# Editing a nanobody against a DUF427 protein

The target was a DUF427 domain-containing protein from Aurantimonadaceae.

Target sequence: MSQTPAIRIEPEPRAVQILFHDAVIGSTKRALKLIEGSREPVYYIPREDVEMAFFQDSDRTTTCPHKGEARYWSISAEGYAAENAVWSYEQPKEAARAIAGHLAFYPDKVRIAVAEDR

Starting nanobody, numbered sequentially rather than by an antibody scheme: EVQLVESGGGLVQPGGSLTLSCAASGFTLSDYYNAWYRQAPGKKRELVAGISSSGGTNYMDSVKGRFTISRDNAKNSVYLQMNSLRAEDTAVYYCATLELLGGISPYTTTFRDLWGQGTLVTVSS

Co-folded model of the target and the binder:
């Protein structure tokens, strides 16, 4: 049996905040970290822990061979907009099943802040 | 010791108004992002309004046009003016601050938050 694919999904016990300019658009203590090989972890936030009123639906989709199909949202707040800044795998493949219904964010379009370990 | 103390909550009829106050001690409030959150019984805590160190403001959709966040730097205080109150605004309201700290990766920073004890707003006829 080959080694597990390069995807690992781990809980993040520290609180995570997502900021867009001057707005906190997500706040959770139940984030997941998705790790692909040596890449930096990607945080996935439960949908119920983000403020969906800041998000506008997008027609964009992409497909990852390992995770499945992603759908996208744009962010609009404080007179700023970021197209296709948020994605989610609603029906992910087996290796990524834990991130179903979680949102991830491009780090050049939002700030991702993790609580100081206390 | 640093702390945030909310006040101004109470019982009010639908359509009424209240002003919530949040006084900071032990640190300069305007150096940080300040926000009001609320939590109704059985519901998740939700962001109501925020004000950045530069004075930029943001509001959740359901309170836009009815609520106003403001900060008085001389009094080291942040306020939430609540007008046209509705039954669904009933909640414990919390004042919070967010300090962004240095990051340990190019994609992630760390933060420290501070929360008040909350003040109850009840909107009932």
């Amino acid at each position: 049996m080959s080694q597990t694919p390069a995807i690992r999904i781990e809980p993040e016990p520290r609180a995570v905040q997502i900021l867009f300019h001057d707005a906190v658009i997500g706040s959770t203590k139940r984030a997941l970290k998705l790790i692909e090989g040596s890449r930096e972890p990607v945080y996935y936030i439960p949908r119920e822990d983000v403020e969906m009123a800041f998000f506008q639906d997008s027609d964009r989709t992409t497909t990852c061979p390992h995770k499945g199909e992603a759908r996208y949202w744009s962010i609009s707040a404080e007179g700023y907009a970021a197209e296709n800044a948020v994605w989610s795998y609603e029906q992910p493949k087996e290796a990524a099943r834990a991130i179903a219904g979680h949102l991830a964010f491009y780090p050049d379009k939002v700030r991702i802040a993790v609580a100081e370990d206390r | 010791e640093v702390q945030l103390v909310e006040s101004g909550g109470g019982l009010v009829q639908p359509g009424g108004s209240l002003t919530l106050s949040c006084a900071a001690s032990g640190f300069t409030l305007s150096d940080y992002y300040n926000a009001w959150y609320r939590q109704a019984p059985g519901k998740k805590r939700e962001l109501v309004a925020g004000i950045s160190s530069s004075g930029g403001t943001n509001y959740m959709d359901s309170v836009k046009g009815r609520f106003t966040i403001s900060r008085d730097n001389a009094k080291n205080s942040v306020y939430l003016q609540m007008n046209s109150l509705r039954a669904e605004d009933t909640a414990v309201y919390y004042c919070a601050t967010l300090e962004l700290l240095g990051g340990i990766s190019p994609y992630t920073t760390t933060f420290r938050d501070l929360w008040g004890q909350g003040t109850l707003v009840t909107v009932s006829s």

All structures and binding outcomes here were computed, not measured.

## CDR3 and the target's 111–115 strand

The first mutant was Thr108Leu, in the binder's CDR3, where the threonine had rested against target Val114. The edit made predicted binding stronger. Leucine kept that contact and also reached target Tyr43 and Ile112, probably because a longer, nonpolar side chain covered this hydrophobic patch more fully. This mutant became the running best.

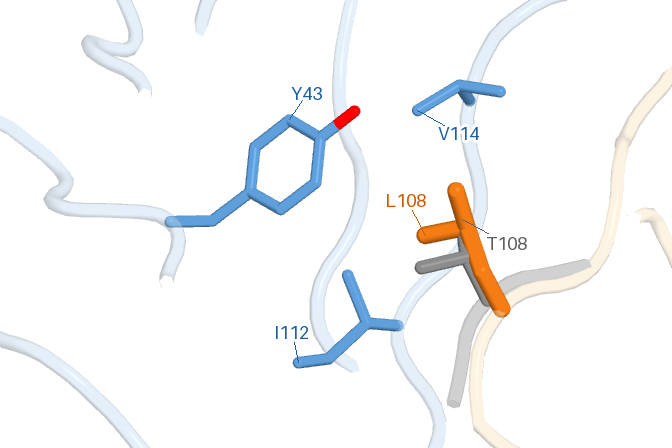
Binder edit Thr108Leu beside target Tyr43, Ile112 and Val114, with the old side chain gray, the new one orange and target residues blue. These views use one predicted model apiece and draw its polar contacts as dashes; only those that persist from model to model count as bonds in the text.

Next came Leu98Tyr/Thr109Val/Thr110Arg. Binder Leu98 had touched target Gln17 and Leu19, while Thr110 only grazed the target. Binder Thr109 lay against target Arg111 and Ala113, its backbone hydrogen-bonded to those of Ile112 and Val114. The mutant was dropped, as it was predicted to bind far worse. The backbone pairing survived, and Tyr98 hydrogen-bonded to target Gln17 but left Leu19. Binder Arg110 sat near the similarly charged target Arg14, and binder Leu108 lost target Val114. Charge repulsion may have contributed, though no edit was isolated.

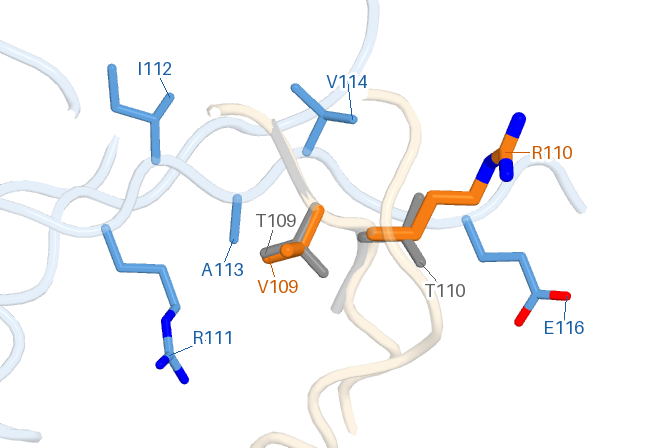
Thr109Val and Thr110Arg along target Arg111 to Val114 and Glu116.

Leu100Arg/Thr109Val/Arg112Leu changed the strand-pairing threonine, a leucine that touched target Leu19, and an arginine that formed a salt bridge with target Glu116. The result was modelled as a much looser binder than the running best. No reliable pose emerged. Plausible causes were the removal of the salt bridge and a new positive charge beside a hydrophobic target residue.

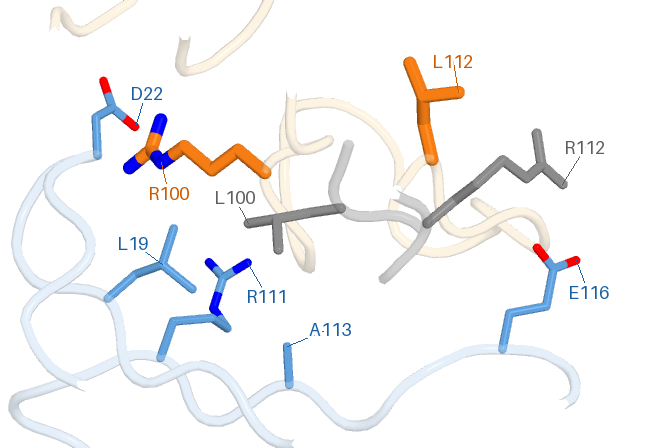
Leu100Arg and Arg112Leu laid onto the earlier pose, near target Leu19, Arg111 and Glu116.

Leu98Ile/Thr109Leu/Phe111Thr revisited the binder's contacts with target Gln17 and Ala113. It also replaced Phe111, which spanned target residues 15–17 and 113–115 and paired its backbone with Val114 and Glu116. With these edits, engagement was expected to be severely impaired. The binder could not be placed with confidence. Threonine was probably too small to replace a ring lying across two strands, although the other edits may have mattered.

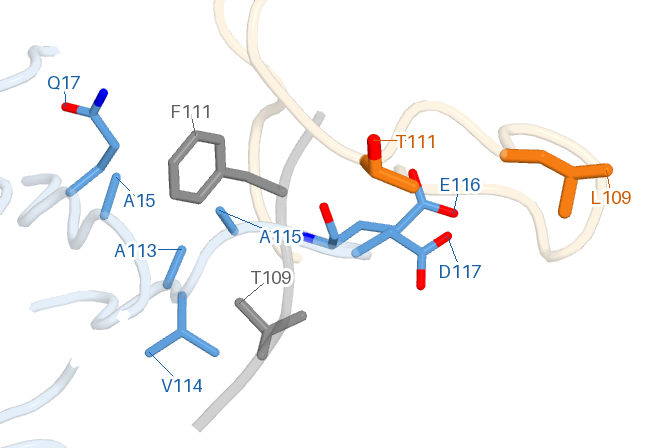
Phe111Thr and Thr109Leu superimposed on the earlier pose, with target Ala15, Gln17 and Ala113 to Asp117.

In Tyr33Ile/Thr110Val/Phe111Tyr, the outgoing residues were a CDR1 tyrosine on target Val24, the lightly engaged Thr110 and that same phenylalanine. Predicted binding improved, and all three edits were carried forward. Tyr111 kept the ring's contacts and added a hydrogen bond to target Gln17. Val110 settled against target Glu116, and Ile33 touched target Leu19, which binder Leu98 gave up. Adding a hydroxyl without sacrificing ring packing looked helpful, but the credit belonged to the set.

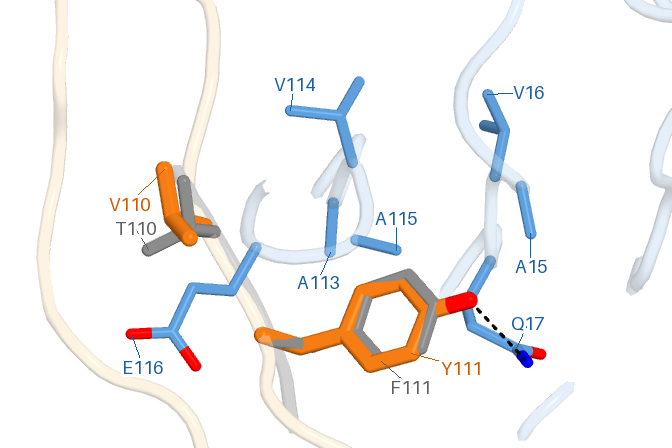
Phe111Tyr and Thr110Val against target Ala15 to Gln17 and Ala113 to Glu116.

Thr109Tyr was tried alone. By then, the threonine had a hydrogen bond to target Arg111 as well as its packing and backbone pairing. Against the running best, the predicted outcome was a wash, so threonine stayed. Tyrosine lost that hydrogen bond but kept the rest. Elsewhere, binder Tyr37 and Asn58 gained hydrogen bonds, while some packing on target Ala23 and Ala53 disappeared. This suggested that position 109 worked largely through its backbone.

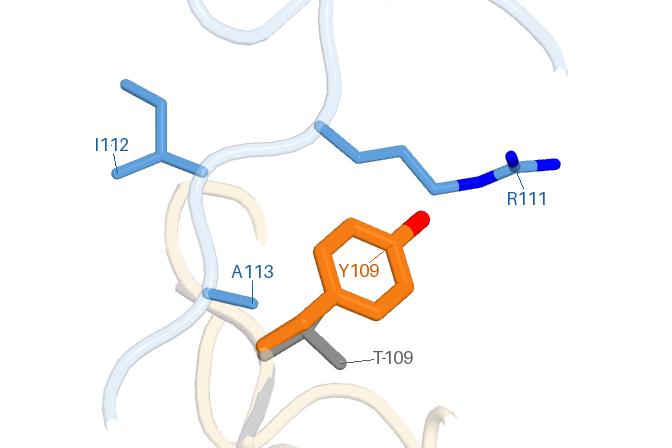
Thr109Tyr next to target Arg111, Ile112 and Ala113.

## Around target Gln17, Leu19 and Glu116

Leu100Met/Val110Leu/Tyr111Leu replaced a leucine touching target Leu19 and Arg111, a valine on target Glu116, and the tyrosine bridging the two target strands. It made predicted binding much weaker, with no dependable pose. All three new side chains were hydrophobic, so hydrophobicity alone seemed insufficient. The flat ring at binder position 111 may have been what was missing.

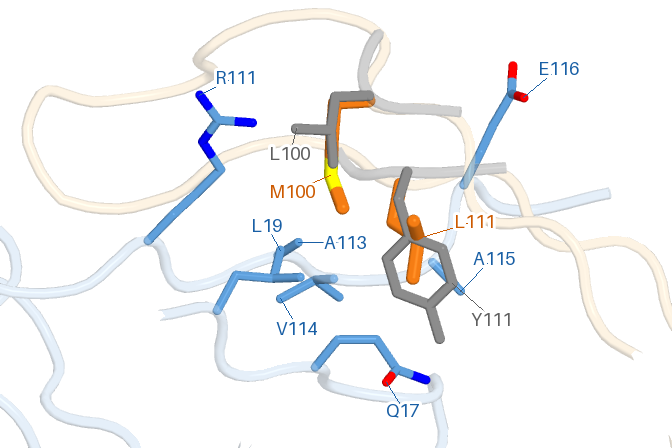
Tyr111Leu and Leu100Met with target Gln17, Leu19, Arg111 and Ala113 to Glu116.

Ile33Tyr/Leu108Tyr/Arg112Glu altered the binder's contacts with target Leu19, the Tyr43 patch and Glu116, respectively. This mutant was discarded, with far worse computed binding. Its placement was uncertain, but swapping a salt bridge for two neighbouring negative charges was a likely liability. Tyrosine may also have fitted the patch less well than leucine.

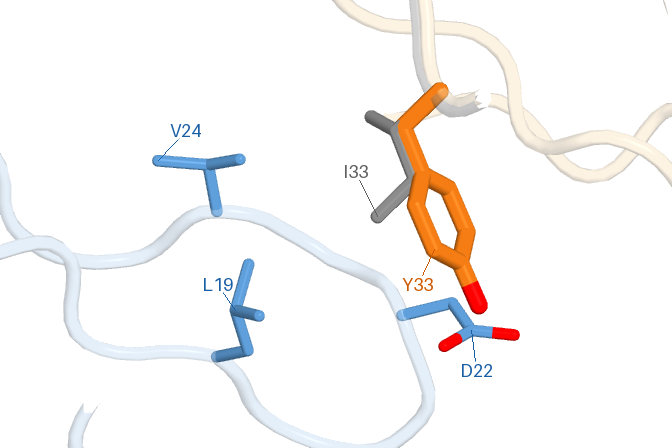
Ile33Tyr overlaid on the earlier pose beside target Leu19, Asp22 and Val24.

For Leu98Phe/Leu100Trp/Asp113Asn, the first leucine had touched target Gln17 and the second target Leu19 and Arg111, while the aspartate had no consistent partner. The mutant was predicted to bind far more loosely than the running best. No trustworthy complex formed in the model. Two bulky rings might have crowded the interface or altered the shape of CDR3.

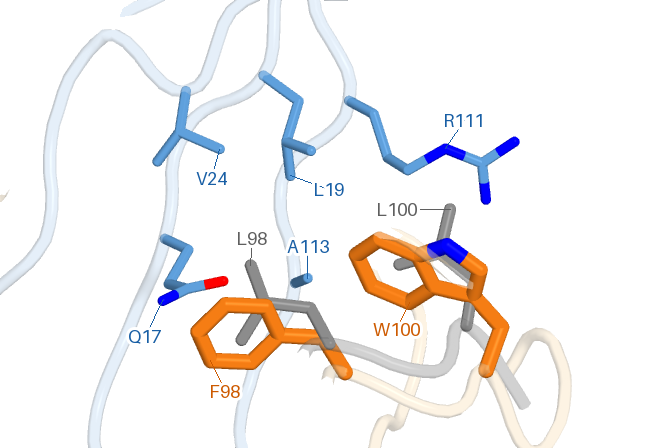
Leu100Trp and Leu98Phe among target Gln17, Leu19, Val24, Arg111 and Ala113.

Leu98Gln/Arg112Leu exchanged the leucine on target Gln17 and the arginine paired with target Glu116. On taking these edits, the binder was expected to engage far less well. Its pose was unresolved. Leucine could not supply the salt bridge, which again pointed to binder Arg112, though a polar residue at 98 could also have hurt.

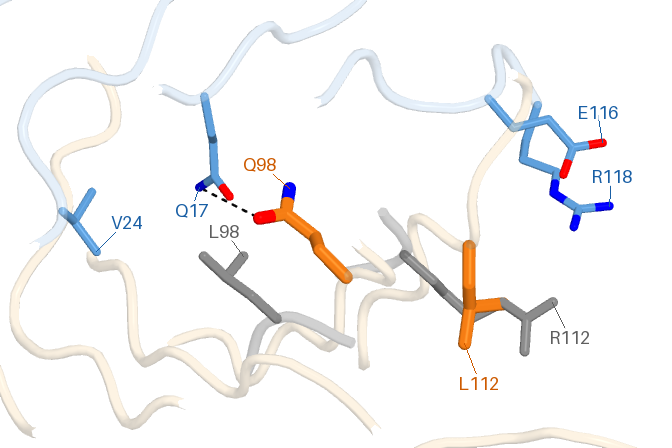
Leu98Gln and Arg112Leu with target Gln17, Val24, Glu116 and Arg118.

Ser52Gly/Tyr111Arg changed a CDR2 serine lying against target Asp22 and the tyrosine hydrogen-bonded to target Gln17. Modelled binding suffered badly, and no clear binding mode remained. Flexible, charged arginine was probably a poor substitute for a ring on a surface rich in alanine and valine. Glycine may have loosened CDR2 as well.

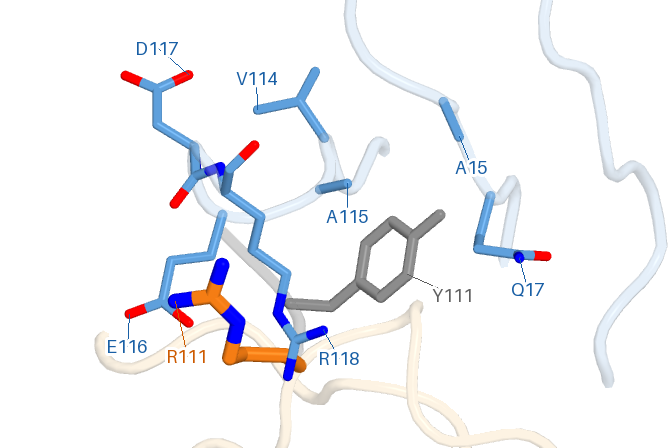
Tyr111Arg placed on the earlier pose, near target Ala15, Gln17 and Val114 to Arg118.

Leu98Asn/Thr109Val replaced the leucine against target Gln17 and the threonine hydrogen-bonded to target Arg111. Compared with the running best, the predicted outcome was a loss. Val109 kept the backbone pairing but lost target Arg111. Asn98 hydrogen-bonded to target Gln17 while binder Tyr111 stopped doing so, and binder Ile33 and Leu47 lost target Leu19 and Val24, respectively. The asparagine may simply have competed for an existing hydrogen-bond partner, at some cost in packing.

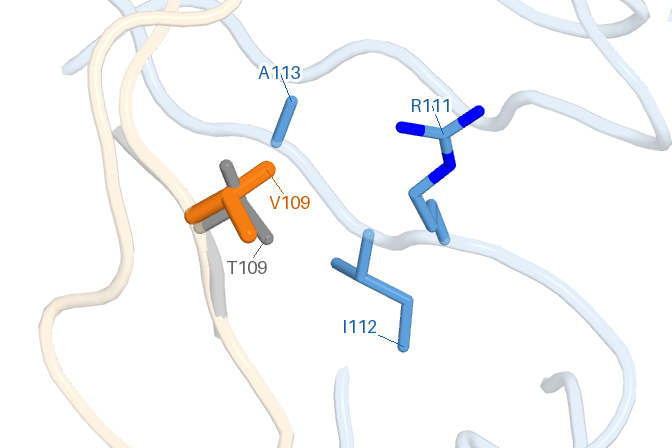
Thr109Val beside target Arg111, Ile112 and Ala113.

## CDR2 and the flanking contacts

In Tyr59His/Leu98Ile, the CDR2 tyrosine had only brushed target Phe54, and the leucine sat on target Gln17. The pair made predicted binding stronger and joined the running best. Ile98 still touched target Gln17, and His59 made only marginal contact with target Glu51.

New hydrogen bonds appeared elsewhere: binder Tyr37 to target Gln17, binder Asn58 to the backbone of target Val24, and the backbone of binder Asp61 to target Glu51. Meanwhile, binder Ile33 and Leu100 left target Leu19, and binder Lys44 left target Glu48. The edited residues' own contacts did not explain the gain, which may have come from a small resettling of the binder. Leu98Ile had also appeared in the unsuccessful mutant containing Phe111Thr, a reminder that a group's result need not apply to each edit.

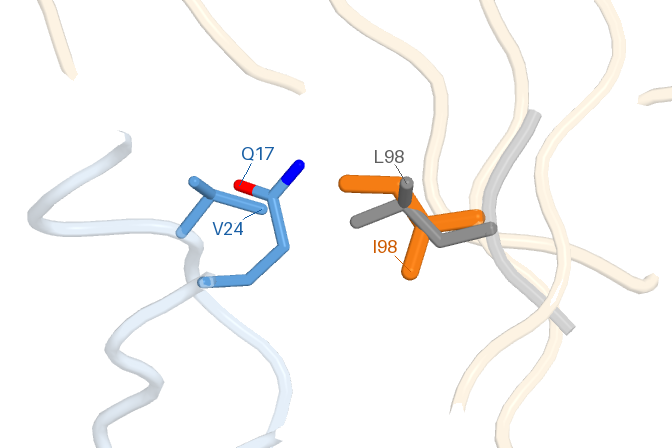
Leu98Ile with target Gln17 and Val24.

Ser52His/Asp113Gln changed the serine on target Asp22 and an aspartate with no lasting target contact. The mutant was dropped for much worse predicted binding. The binder adopted a different pose, in which His52 touched target Phe54 and hydrogen-bonded to Gln56 and the backbones of Ala53, Phe55 and Ser76. Binder Gln113 scarcely reached target Glu51. Histidine may not have fitted the original site, and its new contacts apparently did not compensate for the move.

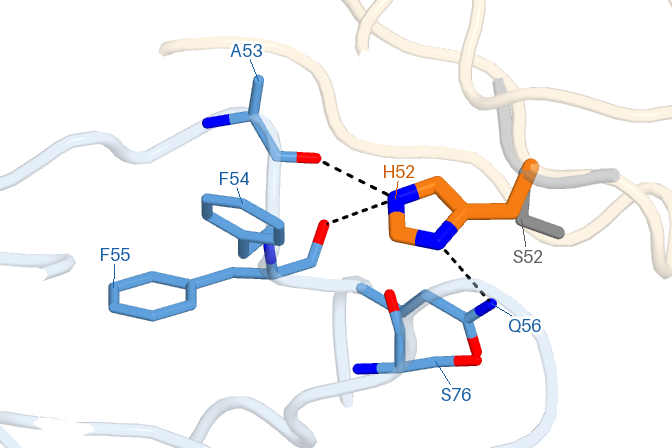
Ser52His near target Ala53 to Gln56 and Ser76, with the old binder laid onto the new pose.

Ser52His/Asn58Met/Thr109Trp replaced the same serine, the strand-pairing threonine, and an asparagine that touched target Phe54 and hydrogen-bonded to the target's Val24 backbone. The result was a far looser predicted binder than the running best, without a convincing pose. Methionine could not offer the asparagine's amide, and His52 was again suspect. Bulk at 109 was harder to blame, since tyrosine had been tolerated there.

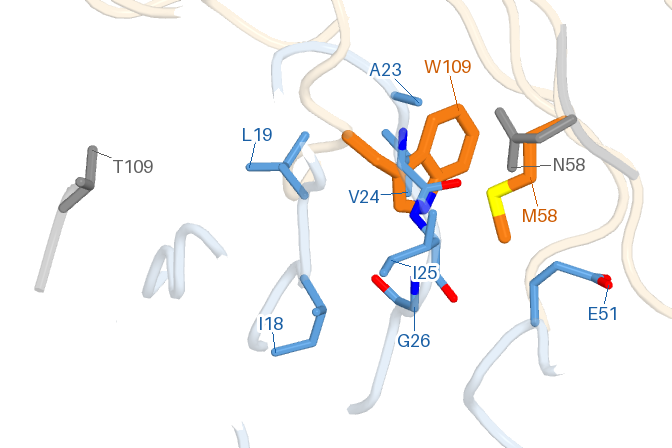
Thr109Trp and Asn58Met laid onto the earlier pose, with target Ile18, Leu19, Ala23 to Gly26 and Glu51.

Ile33Tyr/Val110Asp/Arg112Glu changed the isoleucine, by then on target Asp22, and two residues contacting target Glu116. With these edits, engagement was expected to be greatly impaired. The model did not settle on a placement. Two acidic side chains beside target Glu116 would probably have turned attraction into repulsion.

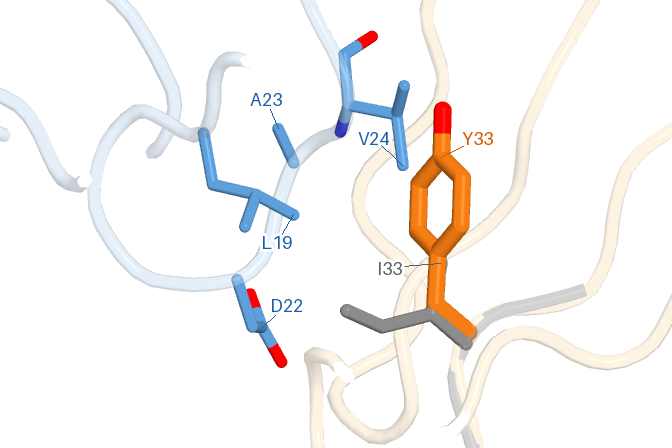
Ile33Tyr superimposed on the earlier pose, beside target Leu19 and Asp22 to Val24.

Leu101Phe/Tyr107His altered a CDR3 leucine against target Glu116 and a tyrosine against target Glu40 and Pro107. Predicted binding suffered heavily, and there was no reliable pose from which to read a cause. The smaller, more polar histidine may have covered the proline poorly, or phenylalanine may have been too bulky.

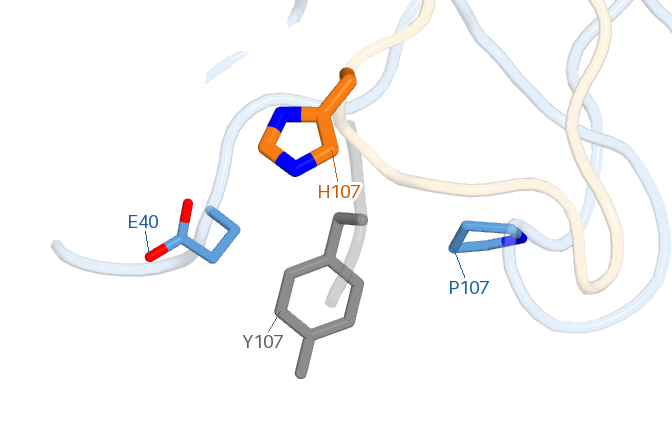
Tyr107His overlaid on the earlier pose, with target Glu40 and Pro107.

## The whole interface

The best design overall carried Tyr33Ile/Tyr59His/Leu98Ile/Thr108Leu/Thr110Val/Phe111Tyr. It was predicted to bind far better than the starting nanobody, and its interface was modelled with confidence.

Final sequence: EVQLVESGGGLVQPGGSLTLSCAASGFTLSDYINAWYRQAPGKKRELVAGISSSGGTNHMDSVKGRFTISRDNAKNSVYLQMNSLRAEDTAVYYCATIELLGGISPYLTVYRDLWGQGTLVTVSS

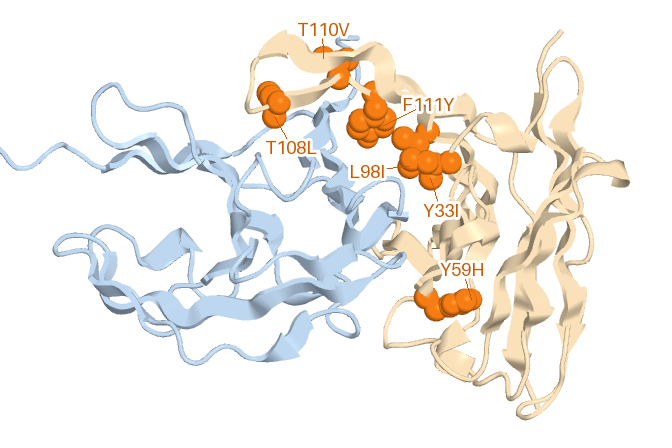
The final complex, with the target pale blue, the binder pale orange and side chains that differ from the start as orange spheres.

The predictions favored a CDR3 whose backbone, at binder positions 109 and 111, paired with target Ile112, Val114 and Glu116. Around that pairing, they favored leucine at binder 108 for the target's Tyr43 patch, an aromatic ring at binder 111 across the two strands, and arginine at binder 112 opposite target Glu116. Only Leu108 was shown to help on its own; the other preferences were inferred from combined edits.

Elsewhere on the binder, the better designs had leucine or isoleucine at 98, a small uncharged residue at 110, and threonine or tyrosine at 109. They also retained Ser52, Asn58, Leu100, Leu101 and Tyr107. The combinations predicted to bind worse suggested avoiding loss of the ring at 111 or the positive charge at 112, either charge at 110, polar or aromatic residues at 98, and histidine at 52.